Researcher: How does an antibody grip exposed strands where arginines, aspartates and a lysine lie among methionines and a tyrosine? That mix of charge and grease is the site on our target, ribosomal protein bL21 from Prochlorococcus marinus.

The target sequence is: MAEKPAAKPKAAAAKAEAKDQSDSYAIVEASGQQFWLQPNRYYDLDRLQAAVDDTVTLENVLLIKDGKNDTTVGQPYVKGASVELKVMDHRRGPKIIVYKMRPKKKTRRKNGHRQELTRVMVQSISIDGKALS

The starting antibody Fv is: VH: QVQLQESGPGLVKPSQTLSLTCTVSGYSITSGYYWHWIRQHPGKGLEWIGSIHHSGSTDYNPSLKSLVTISADTSKNQFSLKLSSVTAADTAVYYCARSNFELFGYFDYWGQGTTVTVSS VL: DIQMTQSPSSVSASVGDRVTITCKASQGISSYVAWYQQKPGKAPEPLIYAASSLQSGVPSRFSGSGSGTDFTLTISSLQPEDFATYYCQQYYSFPLTFGQGTKLEIK

The predicted pose of the binder on its target:
């Protein structure tokens, strides 16, 4: 059984004045999809089983860009890389109406479908336990 | 009609804890929106303090360095701000606000604001 | 932190004038910009979200434009009730930040 590590206590980052950090990102694989994640931004991912306010660590990192022009590409994953997420809420996506027509009946059936999503906030992107900077 | 109303003491002494409550009416705070505190310093611009989801998840402005706590009381349809160890720099008009479910961080409803003065 | 810089700091204009207020972000923020109007003694009120989308109930003389780093709020024909301070705000990343404001005075 794979165990997801708990978020470690965060050290105060020198984040405030690290101008290069505005260009940092990671491409991660989650639920068979790829996501381009930047620090301190939120994203809606396919539903995760974590509770609201839990920290989720993604380790399937395909690529990391560390500020300007420093790109590390995984084979397939970047060794020692991780992205720490905080679960903000669980929500459903826009309603998609699926019409079912029954040619031999005079009625039309209407089915709604909404994708299950989890909104997460990117807390940090790290290589070997060290946040990018 | 969604209405937000701030309440709390208007005068707080330095080093004490500032405590404010936002009462929400016409709408349930459990409806999936995010609830925020924002302040405006005299003659200056606006500063975002933090937010809470009714489930208890919070996000805070790092500039406030763990001095801030935002909490919610869903049974009273209220959310609250505590700011510890206040100084004169915390003198401001304090607003509560709601942000859009889809556009987190865009404030579509604001309270009227309450003035808090930190003075000896 | 993303800094939002407004210009001008203040402007005086006559009723009927076209007024333009600009806001520059310290980094690209796509279209994650809102604009607010604040009258003296009142809370800010939303005008524009997503850089160019008009909030419900806001008069059509208000418009927004821009993407990336440079954003503009335009009032096409100034009315007496438009005397206020205007703020831009980014919601691209945390912490959420506001511009320093532009005071619009009606001559």
């Amino acid at each position: 059984m794979a165990e997801k590590p708990a978020a470690k206590p965060k050290a105060a980052a020198a984040k405030a004045e690290a101008k290069d950090q505005s260009d940092s990102y990671a491409i991660v694989e989650a639920s068979g999809q790829q996501f381009w994640l930047q620090p301190n931004r939120y994203y809606d991912l396919d539903r995760l089983q974590a509770a609201v306010d839990d920290t989720v660590t993604l380790e399937n990192v395909l690529l990391i860009k560390d500020g300007k022009n420093d790109t590390t590409v995984g084979q397939p994953y970047v060794k020692g890389a991780s992205v720490e997420l905080k679960v903000m809420d669980h929500r459903r996506g826009p309603k998609i109406i699926v019409y079912k027509m029954r040619p031999k009946k005079k009625t039309r059936r209407k089915n709604g479908h909404r994708q299950e999503l989890t909104r997460v906030m990117v807390q940090s992107i790290s290589i070997d336990g060290k946040a990018l900077s | 009609q969604v209405q937000l109303q701030e309440s709390g003491p208007g005068l707080v002494k330095p080093s004490q804890t500032l405590s404010l409550t936002c009462t929400v009416s016409g709408y349930s705070i459990t409806s999936g929106y995010y609830w925020h505190w924002i302040r405006q310093h005299p003659g200056k611009g606006l500063e975002w303090i933090g937010s809470i989801h009714h489930s208890g998840s919070t996000d805070y402005n790092p500039s406030l360095k763990s001095l801030v706590t935002i909490s919610a009381d869903t049974s009273k349809n209220q959310f609250s701000l505590k700011l510890s160890s206040v100084t004169a720099a915390d003198t401001a008009v304090y607003y509560c606000a709601r942000s859009n479910f889809e556009l987190f961080g865009y404030f579509d409803y604001w309270g009227q604001g309450t003035t808090v003065t930190v003075s000896s | 932190d993303i800094q939002m810089t407004q210009s001008p700091s203040s402007v005086s204009a006559s009723v009927g004038d076209r007024v333009t207020i600009t806001c520059k972000a310290s980094q690209g923020i796509s279209s994650y910009v809102a604009w607010y109007q604040q009258k003296p003694g009142k809370a800010p009120e939303p005008l524009i979200y997503a850089a160019s989308s008009l909030q419900s109930g806001v008069p059509s003389r208000f418009s927004g434009s821009g993407s990336g780093t440079d954003f503009t709020l335009t009032i096409s024909s100034l009315q007496p009730e438009d005397f206020a301070t205007y703020y831009c705000q980014q919601y691209y990343s945390f912490p959420l930040t506001f511009g320093q404001g532009t005071k619009l005075e009606i001559k």

Modeller: All structures and binding effects here are computed rather than measured, and may be mistaken. Numbering runs sequentially along each chain. Antibody residues are marked heavy or light, and the rest belong to the target. Each mutant is compared with the parent sequence, meaning the best design so far.

Researcher: Heavy F104, in CDR-H3, rests against Y42 and M88 and has a backbone hydrogen bond with Y42. How does F to V at position 104 change affinity?

Modeller: It probably lowers it, by prediction, so the parent sequence stays. No reliable pose emerges, but valine may be too short to fill the space beside Y42.

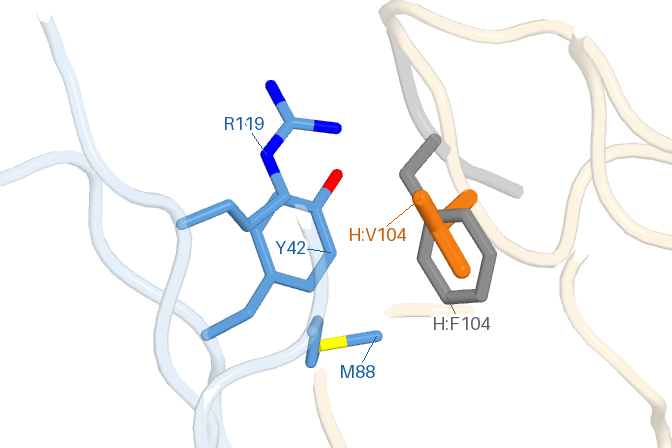
Heavy F to V at position 104, with the old side chain gray, the new one orange, and target Y42, M88 and R119 blue. In every panel, a dashed line is a polar contact in that particular model; only those that persist from model to model count as bonds in the text.

Researcher: Heavy F101, in the same loop, lies on R91 and makes backbone hydrogen bonds with R91 and R119. Imagine a mutant differing only by F to M at position 101. How would it compare?

Modeller: Its predicted affinity is lower, and the swap is dropped. Its placement is uncertain, though a flexible chain plausibly covers an arginine less well than a flat ring does.

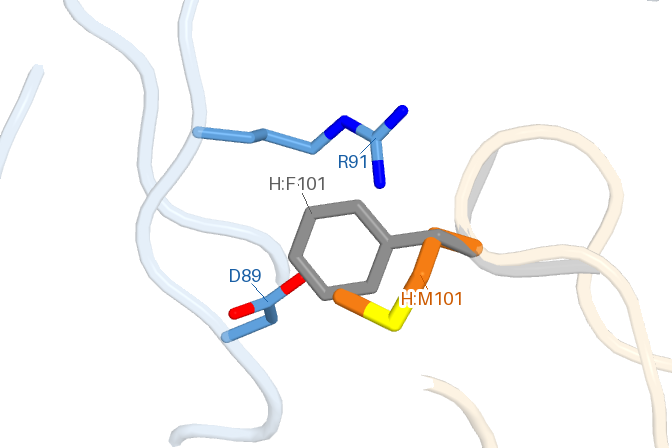
Heavy F to M at position 101, with target D89 and R91.

Researcher: Take that same ring on R91. Is heavy F to W at position 101 predicted to bind more strongly?

Modeller: Yes, it appears to, and it becomes the parent sequence. Heavy W101 lies against D44, R91 and R119, keeping the backbone bond with R119. The pose shifts, and heavy Y34 leaves M88. The broader indole probably suits the flat charged ends of the arginines.

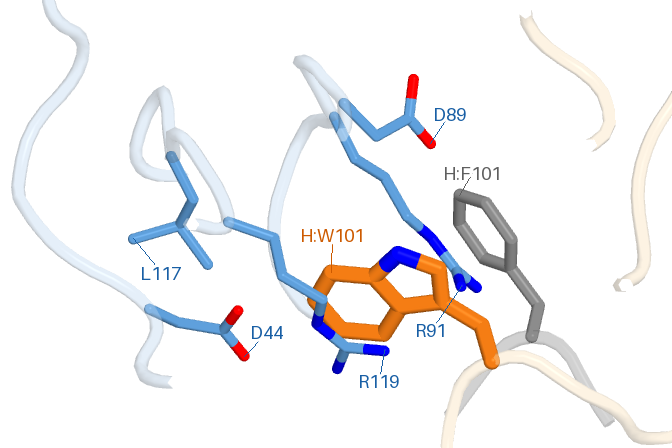
Heavy F to W at position 101, with target D44, R91 and R119.

Researcher: Heavy Y34, in CDR-H1, now hydrogen bonds to R119. Say what Y to E at position 34 does to the interaction.

Modeller: It is expected to loosen it greatly, so tyrosine stays. The mutant has no dependable pose. Glutamate might pair with an arginine, but it gives up the ring and may be repelled by nearby D89.

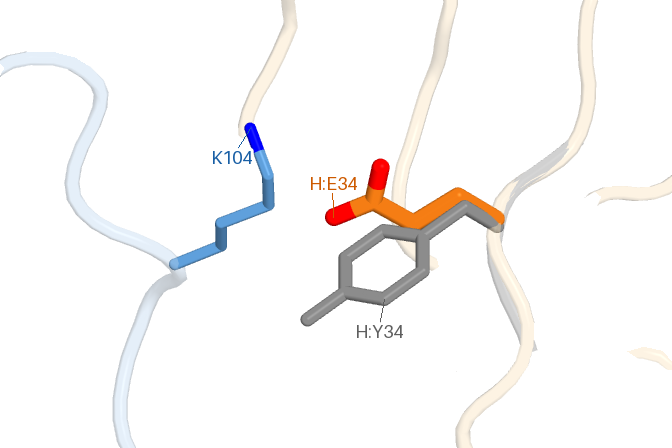
Heavy Y to E at position 34, with target K104.

Researcher: Light Y92, in CDR-L3, hydrogen bonds to Q38 and meets R41 through both packing and a backbone bond. Would Y to Q at position 92 outcompete the parent sequence?

Modeller: Plausibly not; they are predicted to be evenly matched, and the swap is not kept. In a shifted pose, light Q92 still touches R41 and bonds to E17. Heavy Y34 gains a bond to D89 and heavy W101 reaches A11 and A12, while heavy S55 leaves V52. The gains and losses may cancel.

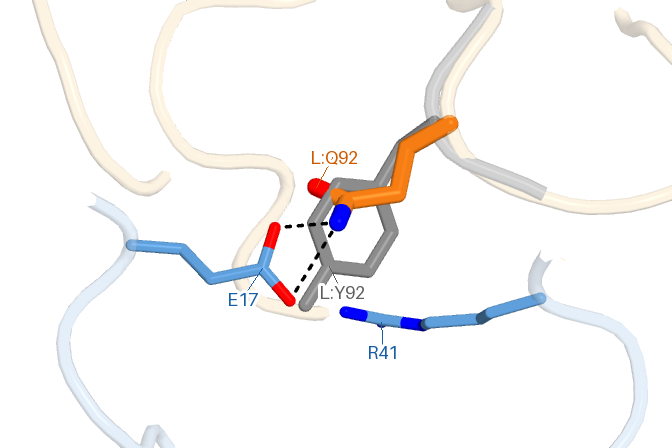
Light Y to Q at position 92, with target E17 and R41.

Researcher: Heavy F104 still touches Y42 and M88, and light Y92 holds Q38 and R41. What happens to affinity with heavy F to L at position 104 together with light Y to W at position 92?

Modeller: Predicted affinity rises greatly, and both swaps enter the parent sequence. Heavy L104 keeps only the Y42 contact. Light W92 preserves the tyrosine's interactions and adds packing against Q38. The larger ring may help, and leucine may reach where valine could not, but neither swap can be credited alone.

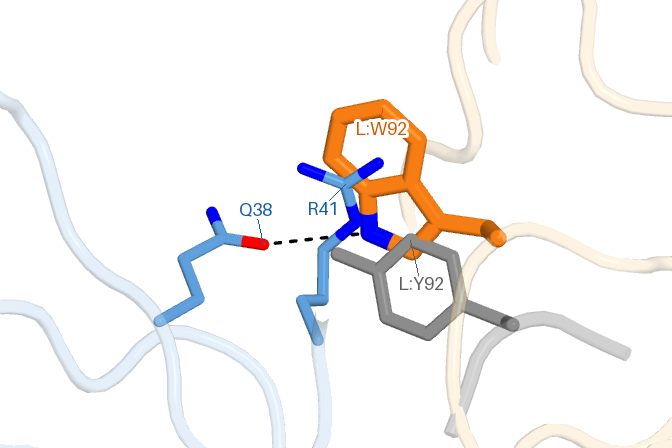
Light Y to W at position 92, with target Q38 and R41.

Researcher: Heavy H53, in CDR-H2, only grazes M88 and D89. How would a version with H to L at position 53 compare?

Modeller: Its computed affinity is roughly unchanged, so the parent sequence stands. Leucine settles against D89, while heavy W101 loses a hydrogen bond to that residue. A greasy side chain probably gains little beside a carboxylate.

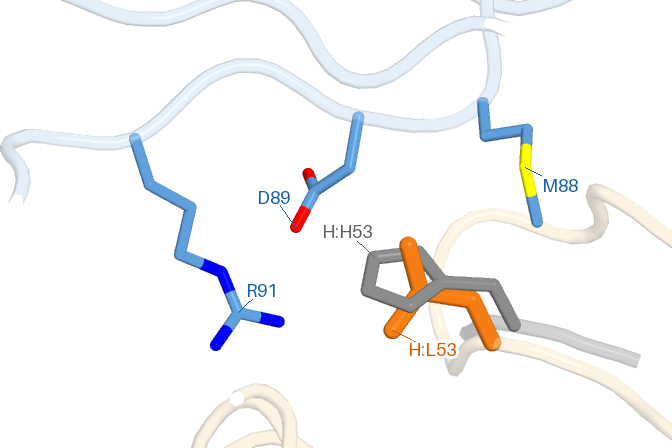
Heavy H to L at position 53, with target M88, D89 and R91.

Researcher: Light F94, in CDR-L3, sits on M121 and bonds to N40, backbone to backbone. Is F to H at position 94 predicted to bind more strongly?

Modeller: No, it is predicted to bind far more weakly, and phenylalanine stays. Without a trustworthy pose, I can only infer that a smaller, polar ring is a poor partner for methionine.

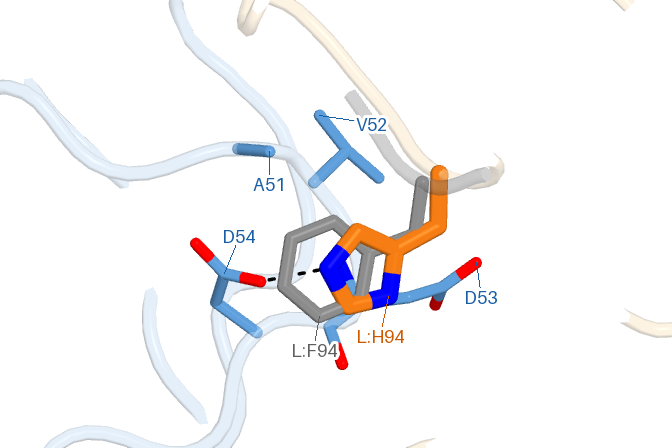
Light F to H at position 94, with target A51, V52, D53 and D54.

Researcher: Return to heavy H53 and its faint contact with M88 and D89. What does H to Y at position 53 do to the interaction?

Modeller: It tightens the modelled interaction and is carried forward. Heavy Y53 rests on M88 and heavy S55 gains contact with D89, although heavy W101 loses its bond to D89. The larger aromatic ring seems to engage the methionine as neither histidine nor leucine does.

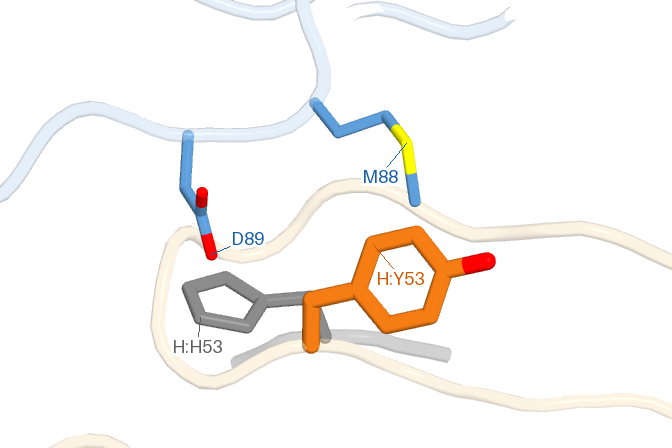
Heavy H to Y at position 53, with target M88 and D89.

Researcher: Heavy S57, also in CDR-H2, hydrogen bonds to D53 and touches M88. Would S to K at position 57 outcompete the parent sequence?

Modeller: No, it is expected to lose by a wide margin, so serine stays. Lysine touches V52 and M88 but makes no bond to D53. K86 loses its backbone bond with heavy T58 and its salt bridge with heavy D59, and heavy S55 leaves D89. New contacts, heavy H54 with R91 and heavy W101 with G93 and P94, do not make up for that. The long, positive side chain probably unsettles the loop beside K86.

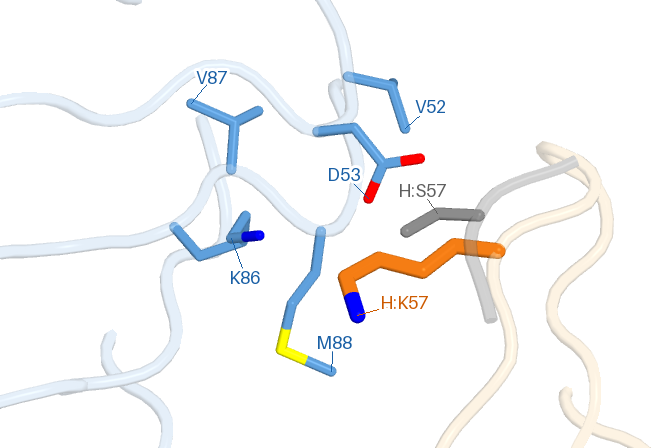
Heavy S to K at position 57, with target V52, D53, K86 and M88.

Researcher: In CDR-L1, light Q27 touches S22, and light Y32 just brushes R41 and Y42. How do Q to L at position 27 and Y to Q at position 32 together change affinity?

Modeller: They leave predicted affinity about the same, and neither is kept. Light L27 still meets S22, and light Q32 skims R41. Light Q3 and light S26 gain contact with A13, and light S93 with N40, while light W92 loses its bond to Q38. Both swapped positions may be peripheral, though opposing effects could also cancel.

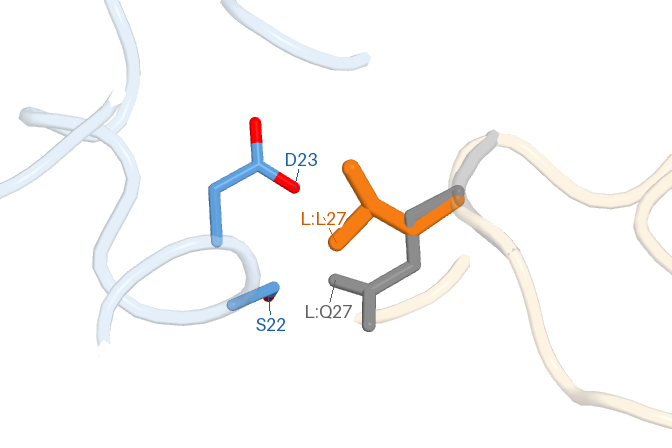
Light Q to L at position 27, with target S22 and D23.

Researcher: Light W92 lies against Q38 and R41, with a hydrogen bond to the first and a backbone bond with the second. Suppose the only swap is W to E at position 92. How does affinity compare?

Modeller: It is predicted to be lower, so tryptophan remains. Glutamate touches R41, forms a salt bridge with it, and makes a backbone bond with K8. Heavy L103 reaches A6 and light Q27 gains interactions with D20 and S22, while heavy H54 loses packing against D89. A probably exposed charge pair seems not to replace the broad ring across Q38 and R41.

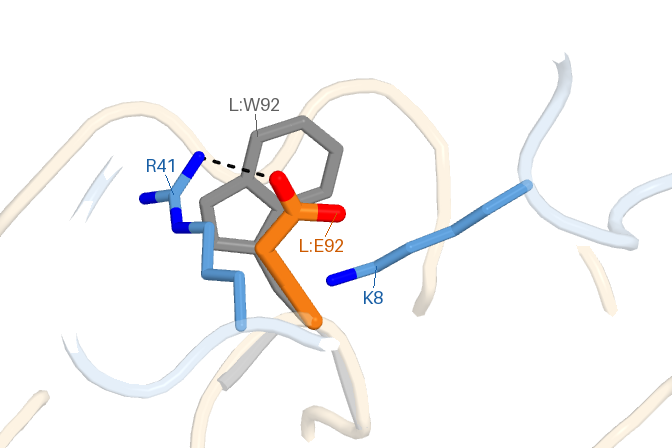
Light W to E at position 92, with target K8 and R41.

Researcher: Heavy S55, in CDR-H2, nestles against V52 and D89 and hydrogen bonds to the M88 backbone. Is S to H at position 55 predicted to bind more strongly?

Modeller: No, its computed binding is weaker, and it is set aside. Histidine keeps the V52 contact and the M88 bond but leaves D89. Hydrogen bonds appear from heavy W101 to D89, light Q27 to S22 and light Y32 to R41, while those from heavy Y34 to R119 and heavy T58 to K86 disappear. The added bulk may nudge its neighbours off more useful partners.

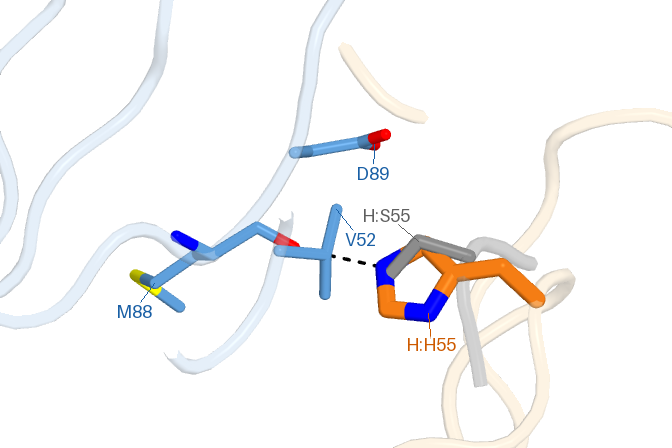
Heavy S to H at position 55, with target V52, M88 and D89.

Researcher: Heavy Y34 now leans on D89 and hydrogen bonds to both D89 and R119. Say what Y to W at position 34 does.

Modeller: It loosens the predicted interaction sharply, so tyrosine stays. No pose is firm enough to show why. Since glutamate also fares badly, the position may need a hydroxyl held on a ring of just this size.

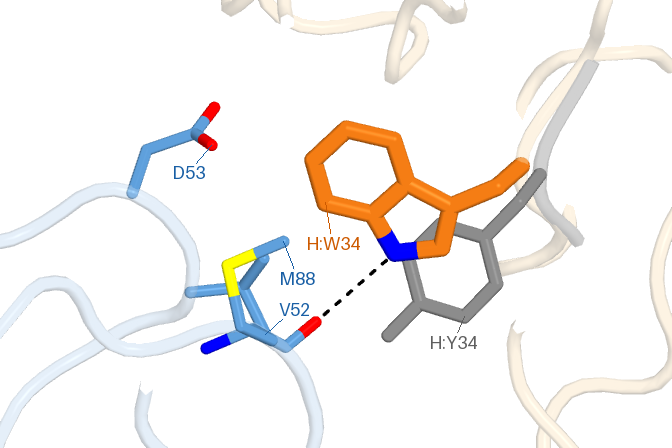
Heavy Y to W at position 34, with target V52, D53 and M88.

Researcher: Which design ranks highest overall?

Modeller: The one with heavy Y53, heavy W101, heavy L104 and light W92. It is predicted to bind far better than the start, with a confidently modelled interface.

Its sequence is: VH: QVQLQESGPGLVKPSQTLSLTCTVSGYSITSGYYWHWIRQHPGKGLEWIGSIYHSGSTDYNPSLKSLVTISADTSKNQFSLKLSSVTAADTAVYYCARSNWELLGYFDYWGQGTTVTVSS VL: DIQMTQSPSSVSASVGDRVTITCKASQGISSYVAWYQQKPGKAPEPLIYAASSLQSGVPSRFSGSGSGTDFTLTISSLQPEDFATYYCQQYWSFPLTFGQGTKLEIK

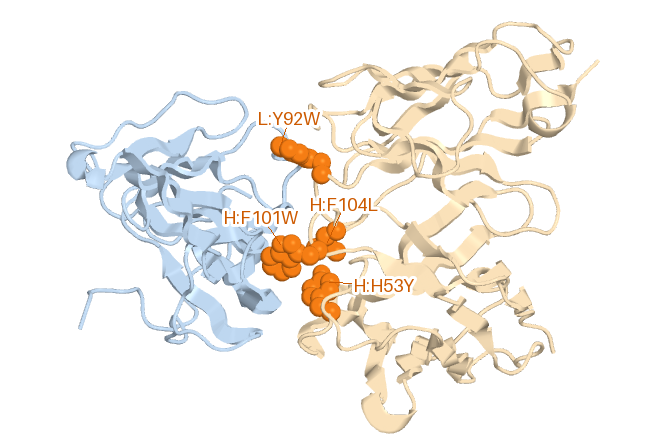
The whole final complex, with the target pale blue, the antibody pale orange, and side chains that differ from the start as orange spheres.

Researcher: What does this target want from a binder?

Modeller: The predictions favor broad rings on its arginines and aromatic side chains on its methionines: tryptophan at heavy 101 against R91 and R119, tyrosine at heavy 53 against M88, and phenylalanine at light 94 against M121. They also favor, as a pair, tryptophan at light 92 across Q38 and R41 and leucine at heavy 104 on Y42.

For the polar contacts, they favor tyrosine at heavy 34, bridging D89 and R119, and small serines at heavy 55 and 57, which seem to let heavy T58 and heavy D59 hold K86. They argue against bulk at those serines, valine at heavy 104, methionine at heavy 101, histidine at light 94 and tryptophan at heavy 34. They also discourage adding a charge merely because its opposite lies nearby, since new charges at heavy 34, heavy 57 and light 92 all lower predicted binding.